Student: Which surface of the target does the binder cover? The target is an M20/M25/M40 family metallo-hydrolase from Eubacteriales, possibly just one domain, and the binder is a 72-residue minibinder.

Target sequence: MWEECRALQEYIVGLRRDLHQIPEVGKDLPETSAYVAAELDKIGIPYVRSEKDSGILAVIQGGKPGKTICLRVDMDALAITEATGLPFASRHVGCMHACGHDTHTAMLLGAGKVLWAHKDELDGTVRLMFQTAEEQSRGAEIMIENLN

Starting binder: GVYIDKDGNIIIKAGDSYADFIEALYDVLVKAGLLPDKPDKKFKVKSDKYILEVEASPDGYIITLKSIKRDQ

Folding the sequences together gives this model.
């Protein structure tokens, strides 16, 4: 079990680097949500897409009764031009993952992979919640929170 | 490791690698008894870079992953 988590380091790094290249802002994140959905399909985790935005809710039903625990991340990026020169820098002019949401999304996918593989050991249900931007509607607040 | 900070929060300290943090998160979820019954902000899972912020919902918990330090 813990060995599986440690083996996921390179997997998560790869996902993060892919997501970093396709930053999107607002409620409509077509490339980001398609990437997340494709990865959930590869793992086999059932999910639904939001009807109102690009949000995704995946559900891992455990083998035993218990509480519902929702793990939540934001998928959206900021309207900031990336000048880092990284090999995985943004390919979307004027957009960058400056708040680390690419990392959070990749980590949640990695967590989901491990939880799915061992779902029969879980007490209750785990929901994986990939959200779109409340942060776009609060643009100035998003810039202030870049440090978080 | 597990400790209690000066504000009374239960802190589960994790390593800074992505895998170390996922391992700590999984351990919390499998050992659900580590989650407090009272849903204020007295329970966190954190590393030097990341934190899980926990809030209650009617049927369980909502746990939000956030950064403390900017990831490179």
């Amino acid at each position: 079990m813990w060995e599986e988590c440690r083996a996921l380091q390179e997997y998560i790094v790869g996902l993060r680097r892919d997501l970093h290249q396709i930053p999107e802002v607002g409620k409509d994140l077509p490339e980001t949500s398609a990437y997340v959905a494709a990865e959930l399909d590869k793992i086999g985790i059932p999910y639904v897409r939001s009807e109102k935005d690009s949000g995704i809710l995946a559900v891992i039903q455990g083998g035993k009764p218990g509480k519902t625990i929702c793990l939540r991340v934001d998928m959206d990026a900021l309207a900031i031009t990336e000048a880092t020169g990284l090999p995985f820098a943004s390919r979307h002019v004027g957009c960058m993952h400056a708040c680390g949401h690419d990392t959070h999304t990749a980590m949640l996918l990695g967590a989901g992979k491990v939880l799915w593989a061992h779902k029969d050991e879980l007490d209750g249900t785990v929901r994986l919640m990939f959200q779109t931007a409340e942060e776009q509607s609060r643009g100035a607040e998003i810039m202030i929170e870049n440090l978080n | 490791g597990v400790y209690i900070d000066k504000d009374g929060n239960i802190i589960i300290k994790a390593g800074d690698s992505y895998a170390d943090f996922i391992e700590a998160l999984y351990d919390v979820l499998v050992k659900a008894g580590l989650l407090p019954d009272k849903p204020d902000k007295k329970f966190k899972v954190k590393s030097d870079k990341y934190i899980l912020e926990v809030e209650a919902s009617p049927d369980g918990y909502i746990i939000t992953l956030k950064s403390i330090k900017r990831d490179q």

Tutor: The site spans the target's N-terminal helices, the helix running from T103 past L115, and the strand from T68 to V73, with nearby loops. All structures and binding verdicts here are computed rather than measured. Each round mutates the incumbent, the best binder so far, and is judged against it.

Student: Round 1 puts A to I at position 19, in the binder's helix, and I to Q at position 62, in a strand. The start has no reliable pose, so their contacts are unknown. Is this worth synthesizing for tighter binding?

Tutor: No, it is predicted to bind worse. It also lacks a reliable pose, so contacts offer no explanation.

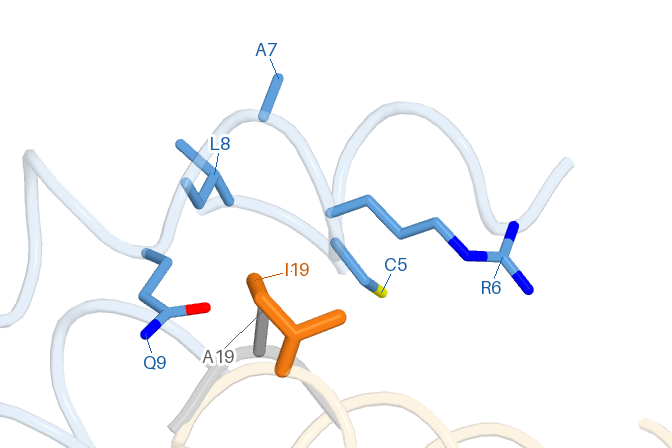
A to I at position 19 near target C5, R6 and Q9, with the old side chain gray, the new one orange and target residues blue. Each close-up shows one of several predicted models, with close polar atoms joined by dashes; the description keeps to bonds found in a majority of the models.

Student: Round 2 is S to R at position 67, a strand residue with no established partners. Does that strengthen, weaken or preserve binding?

Tutor: Weakens, by this estimate. The placement stays uncertain, so I cannot say whether bulk or charge is responsible.

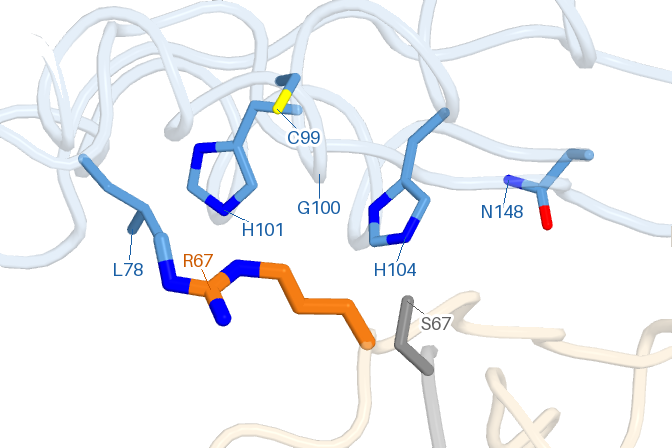
S to R at position 67 near target C99, H101 and H104.

Student: Round 3 is I to S at position 22, in the helix, its contacts likewise unknown. Is the interaction reinforced?

Tutor: No, it is predicted to be undermined. Serine gives up hydrophobic surface, but no dependable model shows whether that matters.

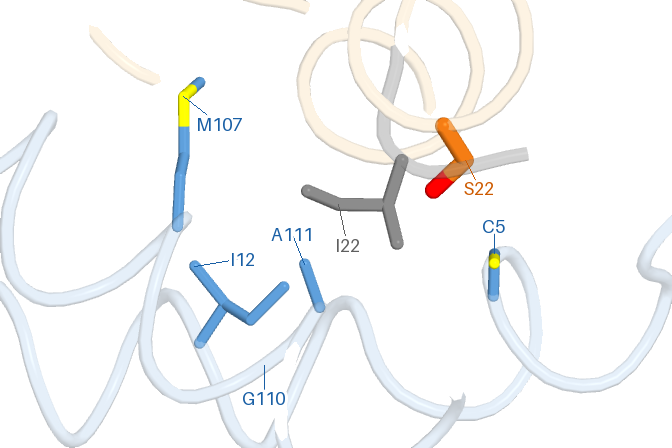
I to S at position 22 near target I12, M107 and A111.

Student: Round 4 pairs Y to F at position 26, in the helix, with L to G at position 65, in a strand. Neither has known partners. Is that favourable?

Tutor: Unfavourable, the prediction says. One removes a hydroxyl and the other a whole side chain, and with docking unresolved, neither can be singled out.

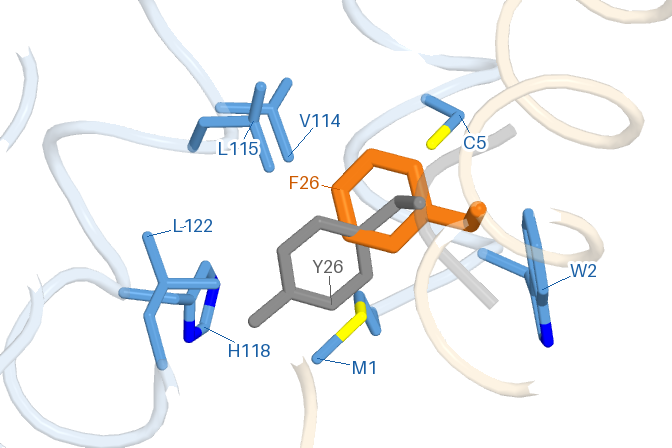
Y to F at position 26 near target V114, L115 and H118.

Student: Round 5 replaces two tyrosines with undefined contacts: Y to M at position 18, in the helix, and Y to K at position 50, in a strand. Is that beneficial?

Tutor: No, it is computed to be detrimental, again without a pose that could explain why. The start remains the incumbent.

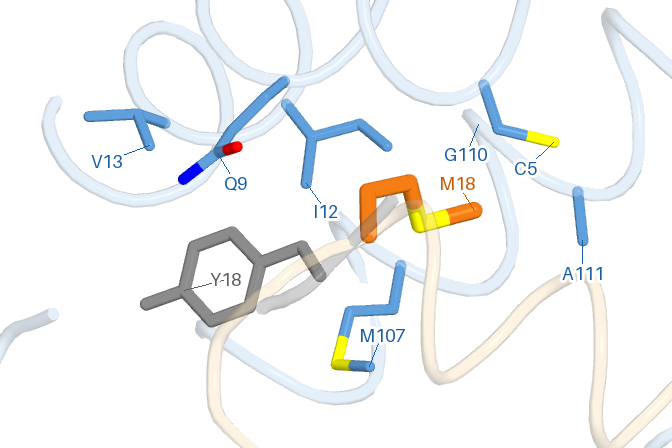
Y to M at position 18 near target Q9, I12 and M107.

Student: Round 6 brings E to H at position 23, in the helix, and S to I at position 57, in a loop, both without known partners. Is it worth making?

Tutor: Yes, it is predicted to bind better and becomes the incumbent. A credible pose appears, with binder H23 against target C5, while binder I57 makes no consistent contact. Trading a carboxylate for a ring may suit that nonpolar neighbour, but the two mutations share the credit.

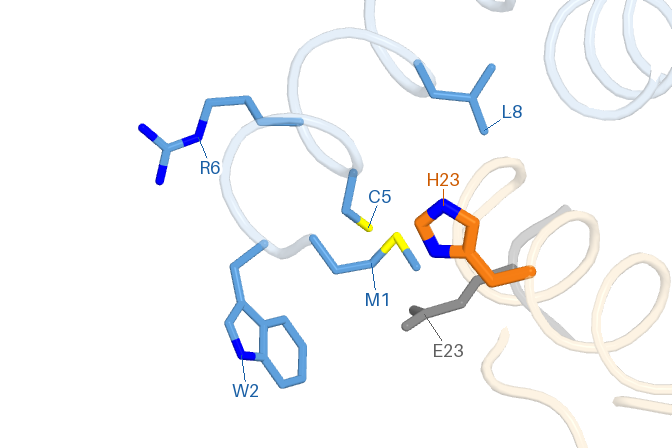
E to H at position 23 near target W2, C5 and R6.

Student: Round 7 is I to M at position 22 and I to V at position 63. Binder I22 rests on target L8, M107 and A111. Binder I63 touches target I69 and L71, and its backbone hydrogen-bonds to C70 and R72. What is your estimate?

Tutor: Predicted binding weakens, and the pose becomes unreliable. Both mutations reshape hydrophobic contacts, and I cannot separate their effects.

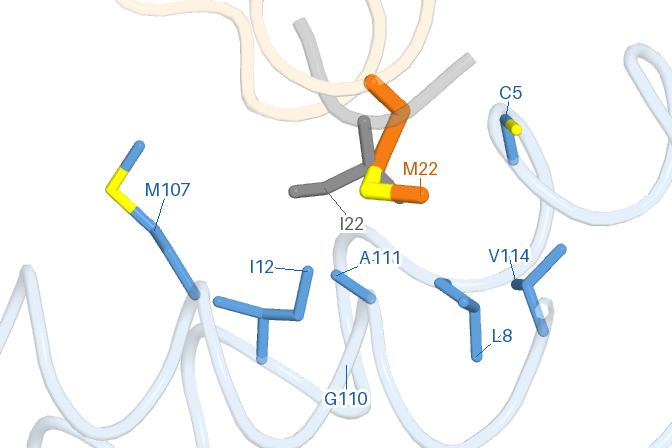
I to M at position 22 near target L8, M107 and A111.

Student: Round 8 has Y to V at position 18 and I to K at position 57. Binder Y18 lies against target Q9, I12, V13, T103 and M107, with a backbone hydrogen bond to Q9; binder I57 has no regular partner. Is the interaction reinforced?

Tutor: No, likely undermined, as the model no longer settles on a pose. I suspect the loss of the ring that bridges two target helices, though the lysine could contribute.

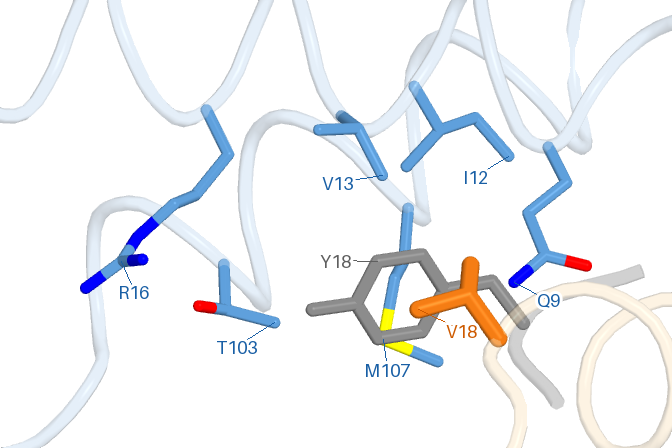
Y to V at position 18 near target I12, V13 and M107.

Student: Round 9 is G to S at position 60, a loop residue that just grazes target K67 and T68. Is it favourable?

Tutor: It is predicted to be unfavourable, leaving no trustworthy pose. The loop may need backbone angles that glycine adopts easily; such faint contacts explain little.

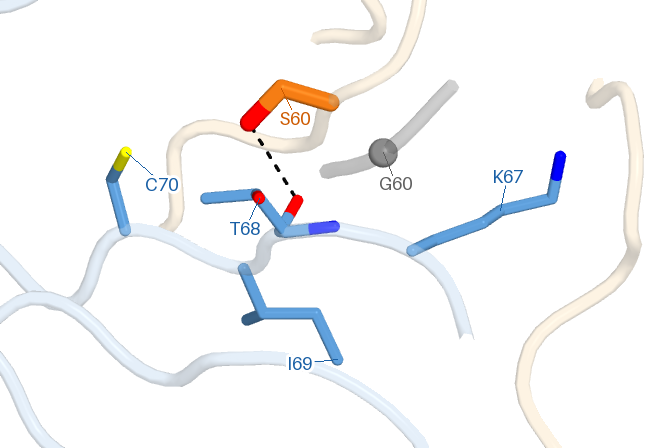
G to S at position 60 near target K67 and T68.

Student: Round 10 combines Y to G at position 18 with D to E at position 59. Binder Y18 bridges those two helices, and loop residue D59 pairs its backbone with target T68. Is this beneficial?

Tutor: No, detrimental in the prediction, and the docking turns uncertain. Glycine removes the ring and tends to destabilize helices, a plausible cause, although the glutamate is not tested alone.

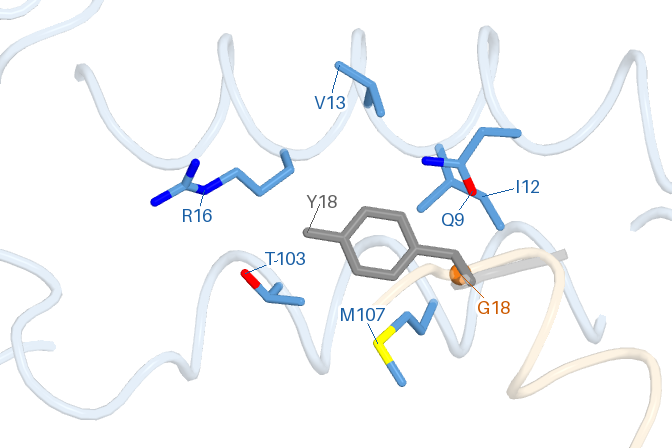
Y to G at position 18 near target Q9, I12 and M107.

Student: Round 11 is Y to I at position 26 and V to L at position 30, both helical. Binder Y26 touches target V114 and H118 and hydrogen-bonds to E121, while binder V30 brushes target L122. Is it worth synthesizing?

Tutor: Yes, tighter binding is predicted, and both mutations carry forward. Binder I26 sits on target V114 and L115, and binder L30 reaches H118, E121 and L122. Binder L25 and I62 also gain target L71 and C70, respectively. Together, the aliphatic side chains may fit well enough to outweigh the lost hydrogen bond.

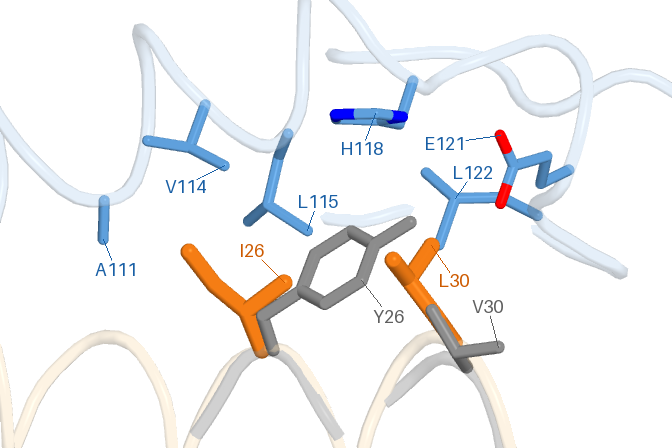
Y to I at position 26 and V to L at position 30 near target V114, L115, H118 and L122.

Student: Round 12 is Y to R at position 50, where the tyrosine leans on target T103 and M107. Stronger, weaker or preserved?

Tutor: About preserved, by this estimate, so the incumbent stays. Arginine keeps target M107 but loses T103. Its long aliphatic stem perhaps stands in for the ring.

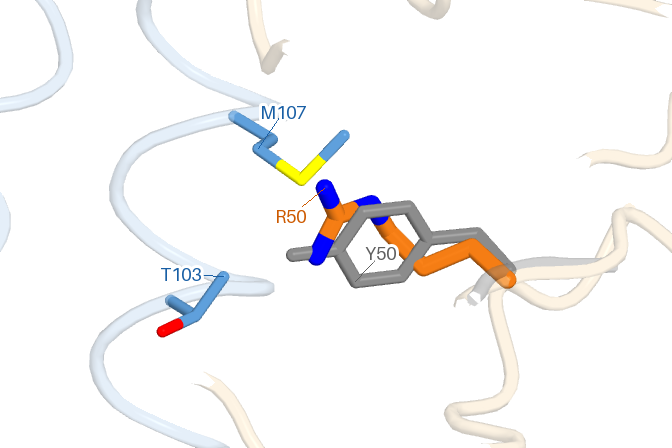
Y to R at position 50 near target T103 and M107.

Student: Round 13 is G to M at position 33, at the helix's end, where glycine has no lasting target contact. Is the interaction reinforced?

Tutor: Yes, reinforced in the model, giving a new incumbent. Methionine reaches target I69, D123 and G124, probably filling unused space. Elsewhere, binder A19 trades target C5 and L8 for R6, and binder I22 loses L8. Binder H23 gains target W2, and binder L29 gains target L71.

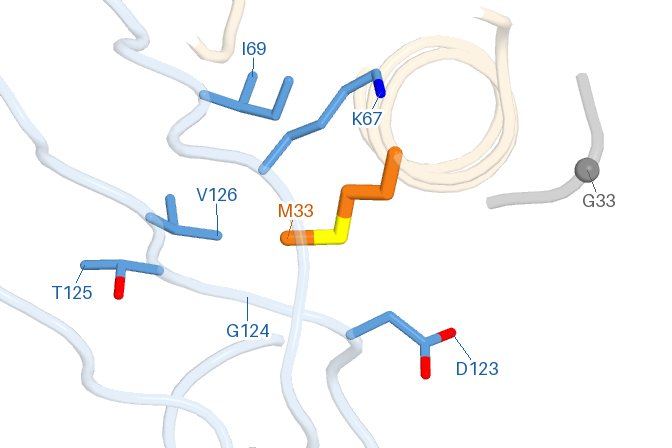
G to M at position 33 near target I69, D123 and G124, with the old binder laid onto the new pose.

Student: Round 14 tries Y to V at position 18 alone. The tyrosine still contacts target Q9, I12, V13, T103 and M107. Is that favourable?

Tutor: No, predicted binding is far worse. Valine retains only target I12, the hydrogen bond to Q9 goes, and binder M33 loses target G124. This isolates position 18 and suggests that it needs tyrosine's size and reach.

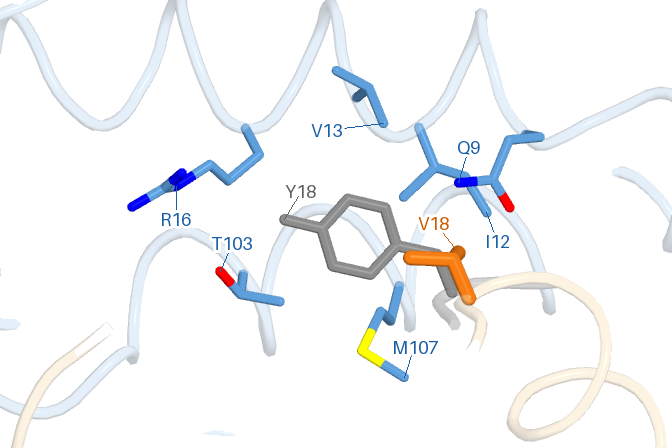
Y to V at position 18 near target Q9, I12, T103 and M107.

Student: Round 15 is A to Y at position 19. The alanine touches target R6 and Q9, with a backbone hydrogen bond to Q9. Is it beneficial?

Tutor: No, it is predicted to be detrimental. Tyrosine keeps its Q9 interactions and swaps target R6 for C5, while binder H23 loses target W2. The ring may crowd the helices apart, consistent with the earlier setback involving isoleucine here.

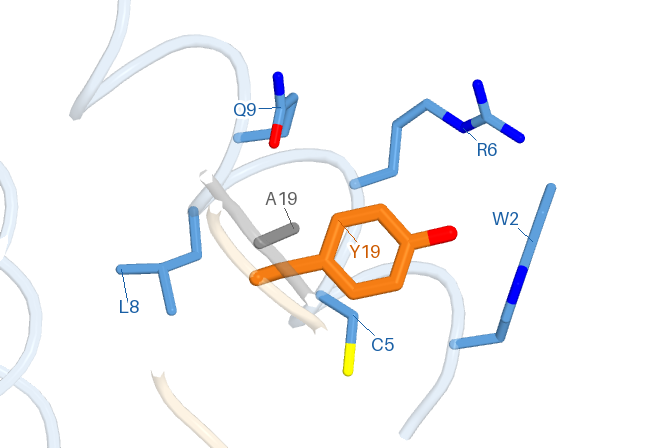
A to Y at position 19 near target W2, C5, R6 and Q9.

Student: Round 16 is A to L at position 32, a helix residue that only skims target K67 and I69. Is it worth making?

Tutor: Yes, it is expected to bind better and is kept. Yet leucine only skims the same residues, and binder I62 loses target C70, so the contacts do not explain the gain.

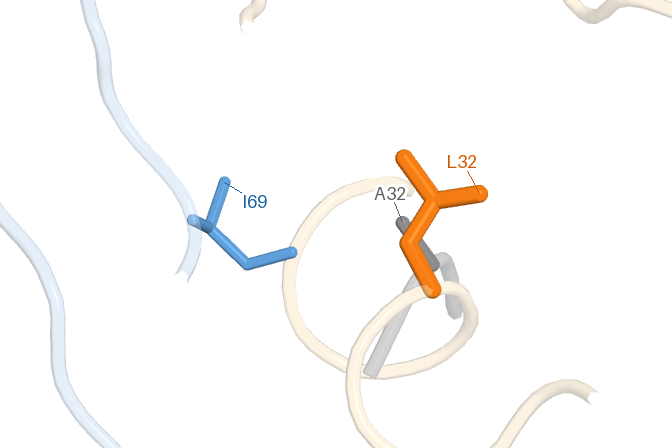
A to L at position 32 near target I69.

Student: Round 17 is F to I at position 43, a strand residue with no consistent target partner. What is your estimate?

Tutor: Predicted binding strengthens, making this the incumbent. Isoleucine has no such partner either. It favours strands and might steady the binder's fold, but that is conjecture.

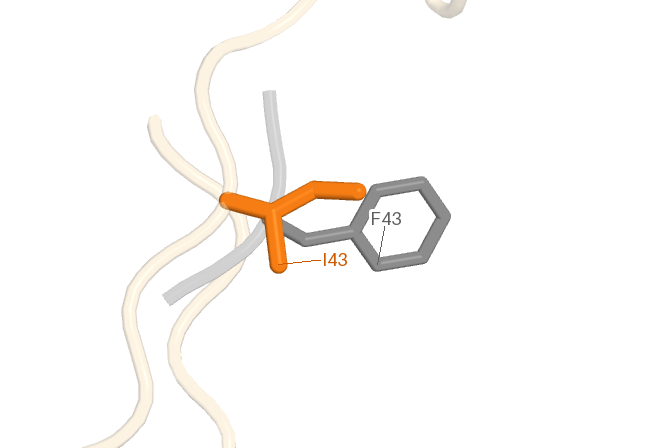
F to I at position 43, with no target residue close enough to draw.

Student: Round 18 is D to E at position 37, in a loop with no steady hold on the target at this position. Is the interaction reinforced?

Tutor: No, the model leaves it about as is, and the aspartate stays. Glutamate keeps the charge and also finds no partner, which probably explains the indifference.

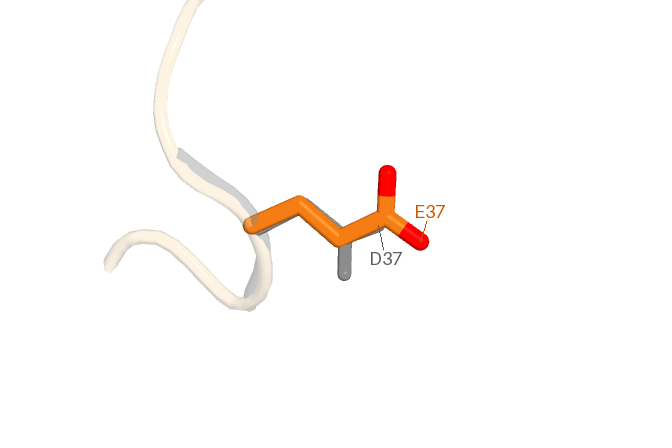
D to E at position 37, with no target residue near enough to show.

Student: Round 19 is I to M at position 22 with I to A at position 63. Binder I22 contacts target M107 and A111; binder I63 covers target I69 and L71 and pairs with C70 and R72. Is that favourable?

Tutor: Roughly neutral in the prediction, so it is not kept. Binder M22 touches target C5, L8, I12, G110 and A111, while binder A63 keeps only the backbone bonds. Binder I26 trades target L115 for A111, binder M33 gains target V126, and binder L29 loses L115 and V126. Gains may offset losses. Round 7 also had this methionine, but with valine at 63 and a different incumbent, so its own effect remains unclear.

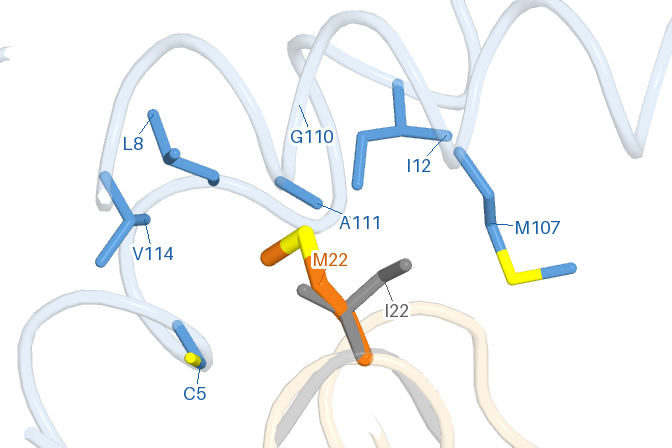
I to M at position 22 near target C5, L8, I12 and A111.

Student: Which design is best overall?

Tutor: The round 17 design, predicted to bind far better than the start, with a confidently modelled interface. It carries H23, I26, L30, L32, M33, I43 and I57.

Final binder: GVYIDKDGNIIIKAGDSYADFIHALIDVLLKLMLLPDKPDKKIKVKSDKYILEVEAIPDGYIITLKSIKRDQ

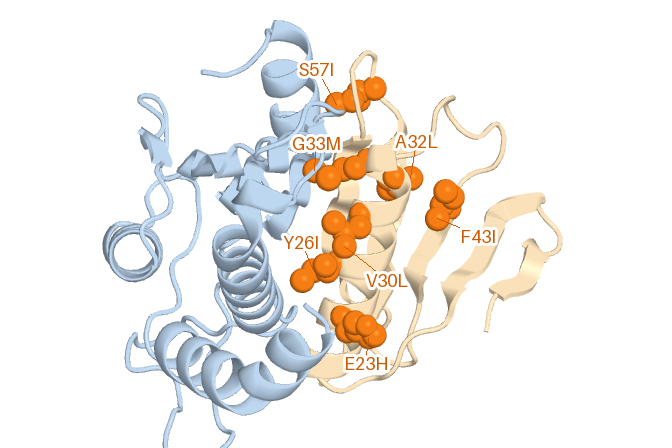
The whole final complex, with the target pale blue, the binder pale orange and side chains differing from the start as orange spheres.

Student: What does this target want from a binder?

Tutor: The predictions favour a largely hydrophobic helix beside a pairing strand. On the helix, keep Y18 spanning target I12, V13, T103 and M107, a small residue at 19, and H23 against target W2 and C5. Aliphatic side chains suit binder positions 22, 26 and 29, covering target M107, A111, V114, L115 and L71, and methionine at 33 reaches target I69 and D123. Binder L30, which arrived together with I26, ends up on target M1.

Along the strand, binder D59, Y61, I63 and L65 make backbone hydrogen bonds to target T68, C70 and R72, and binder S67 bonds to target H104. Binder L32 and I43 help for reasons the contacts leave open, while positions 37 and 50 tolerate the substitutions tried.

The predictions argue against shrinking binder Y18, adding bulk at 19, or putting serine at 60. With less structural evidence, they also disfavour serine at 22 and arginine at 67.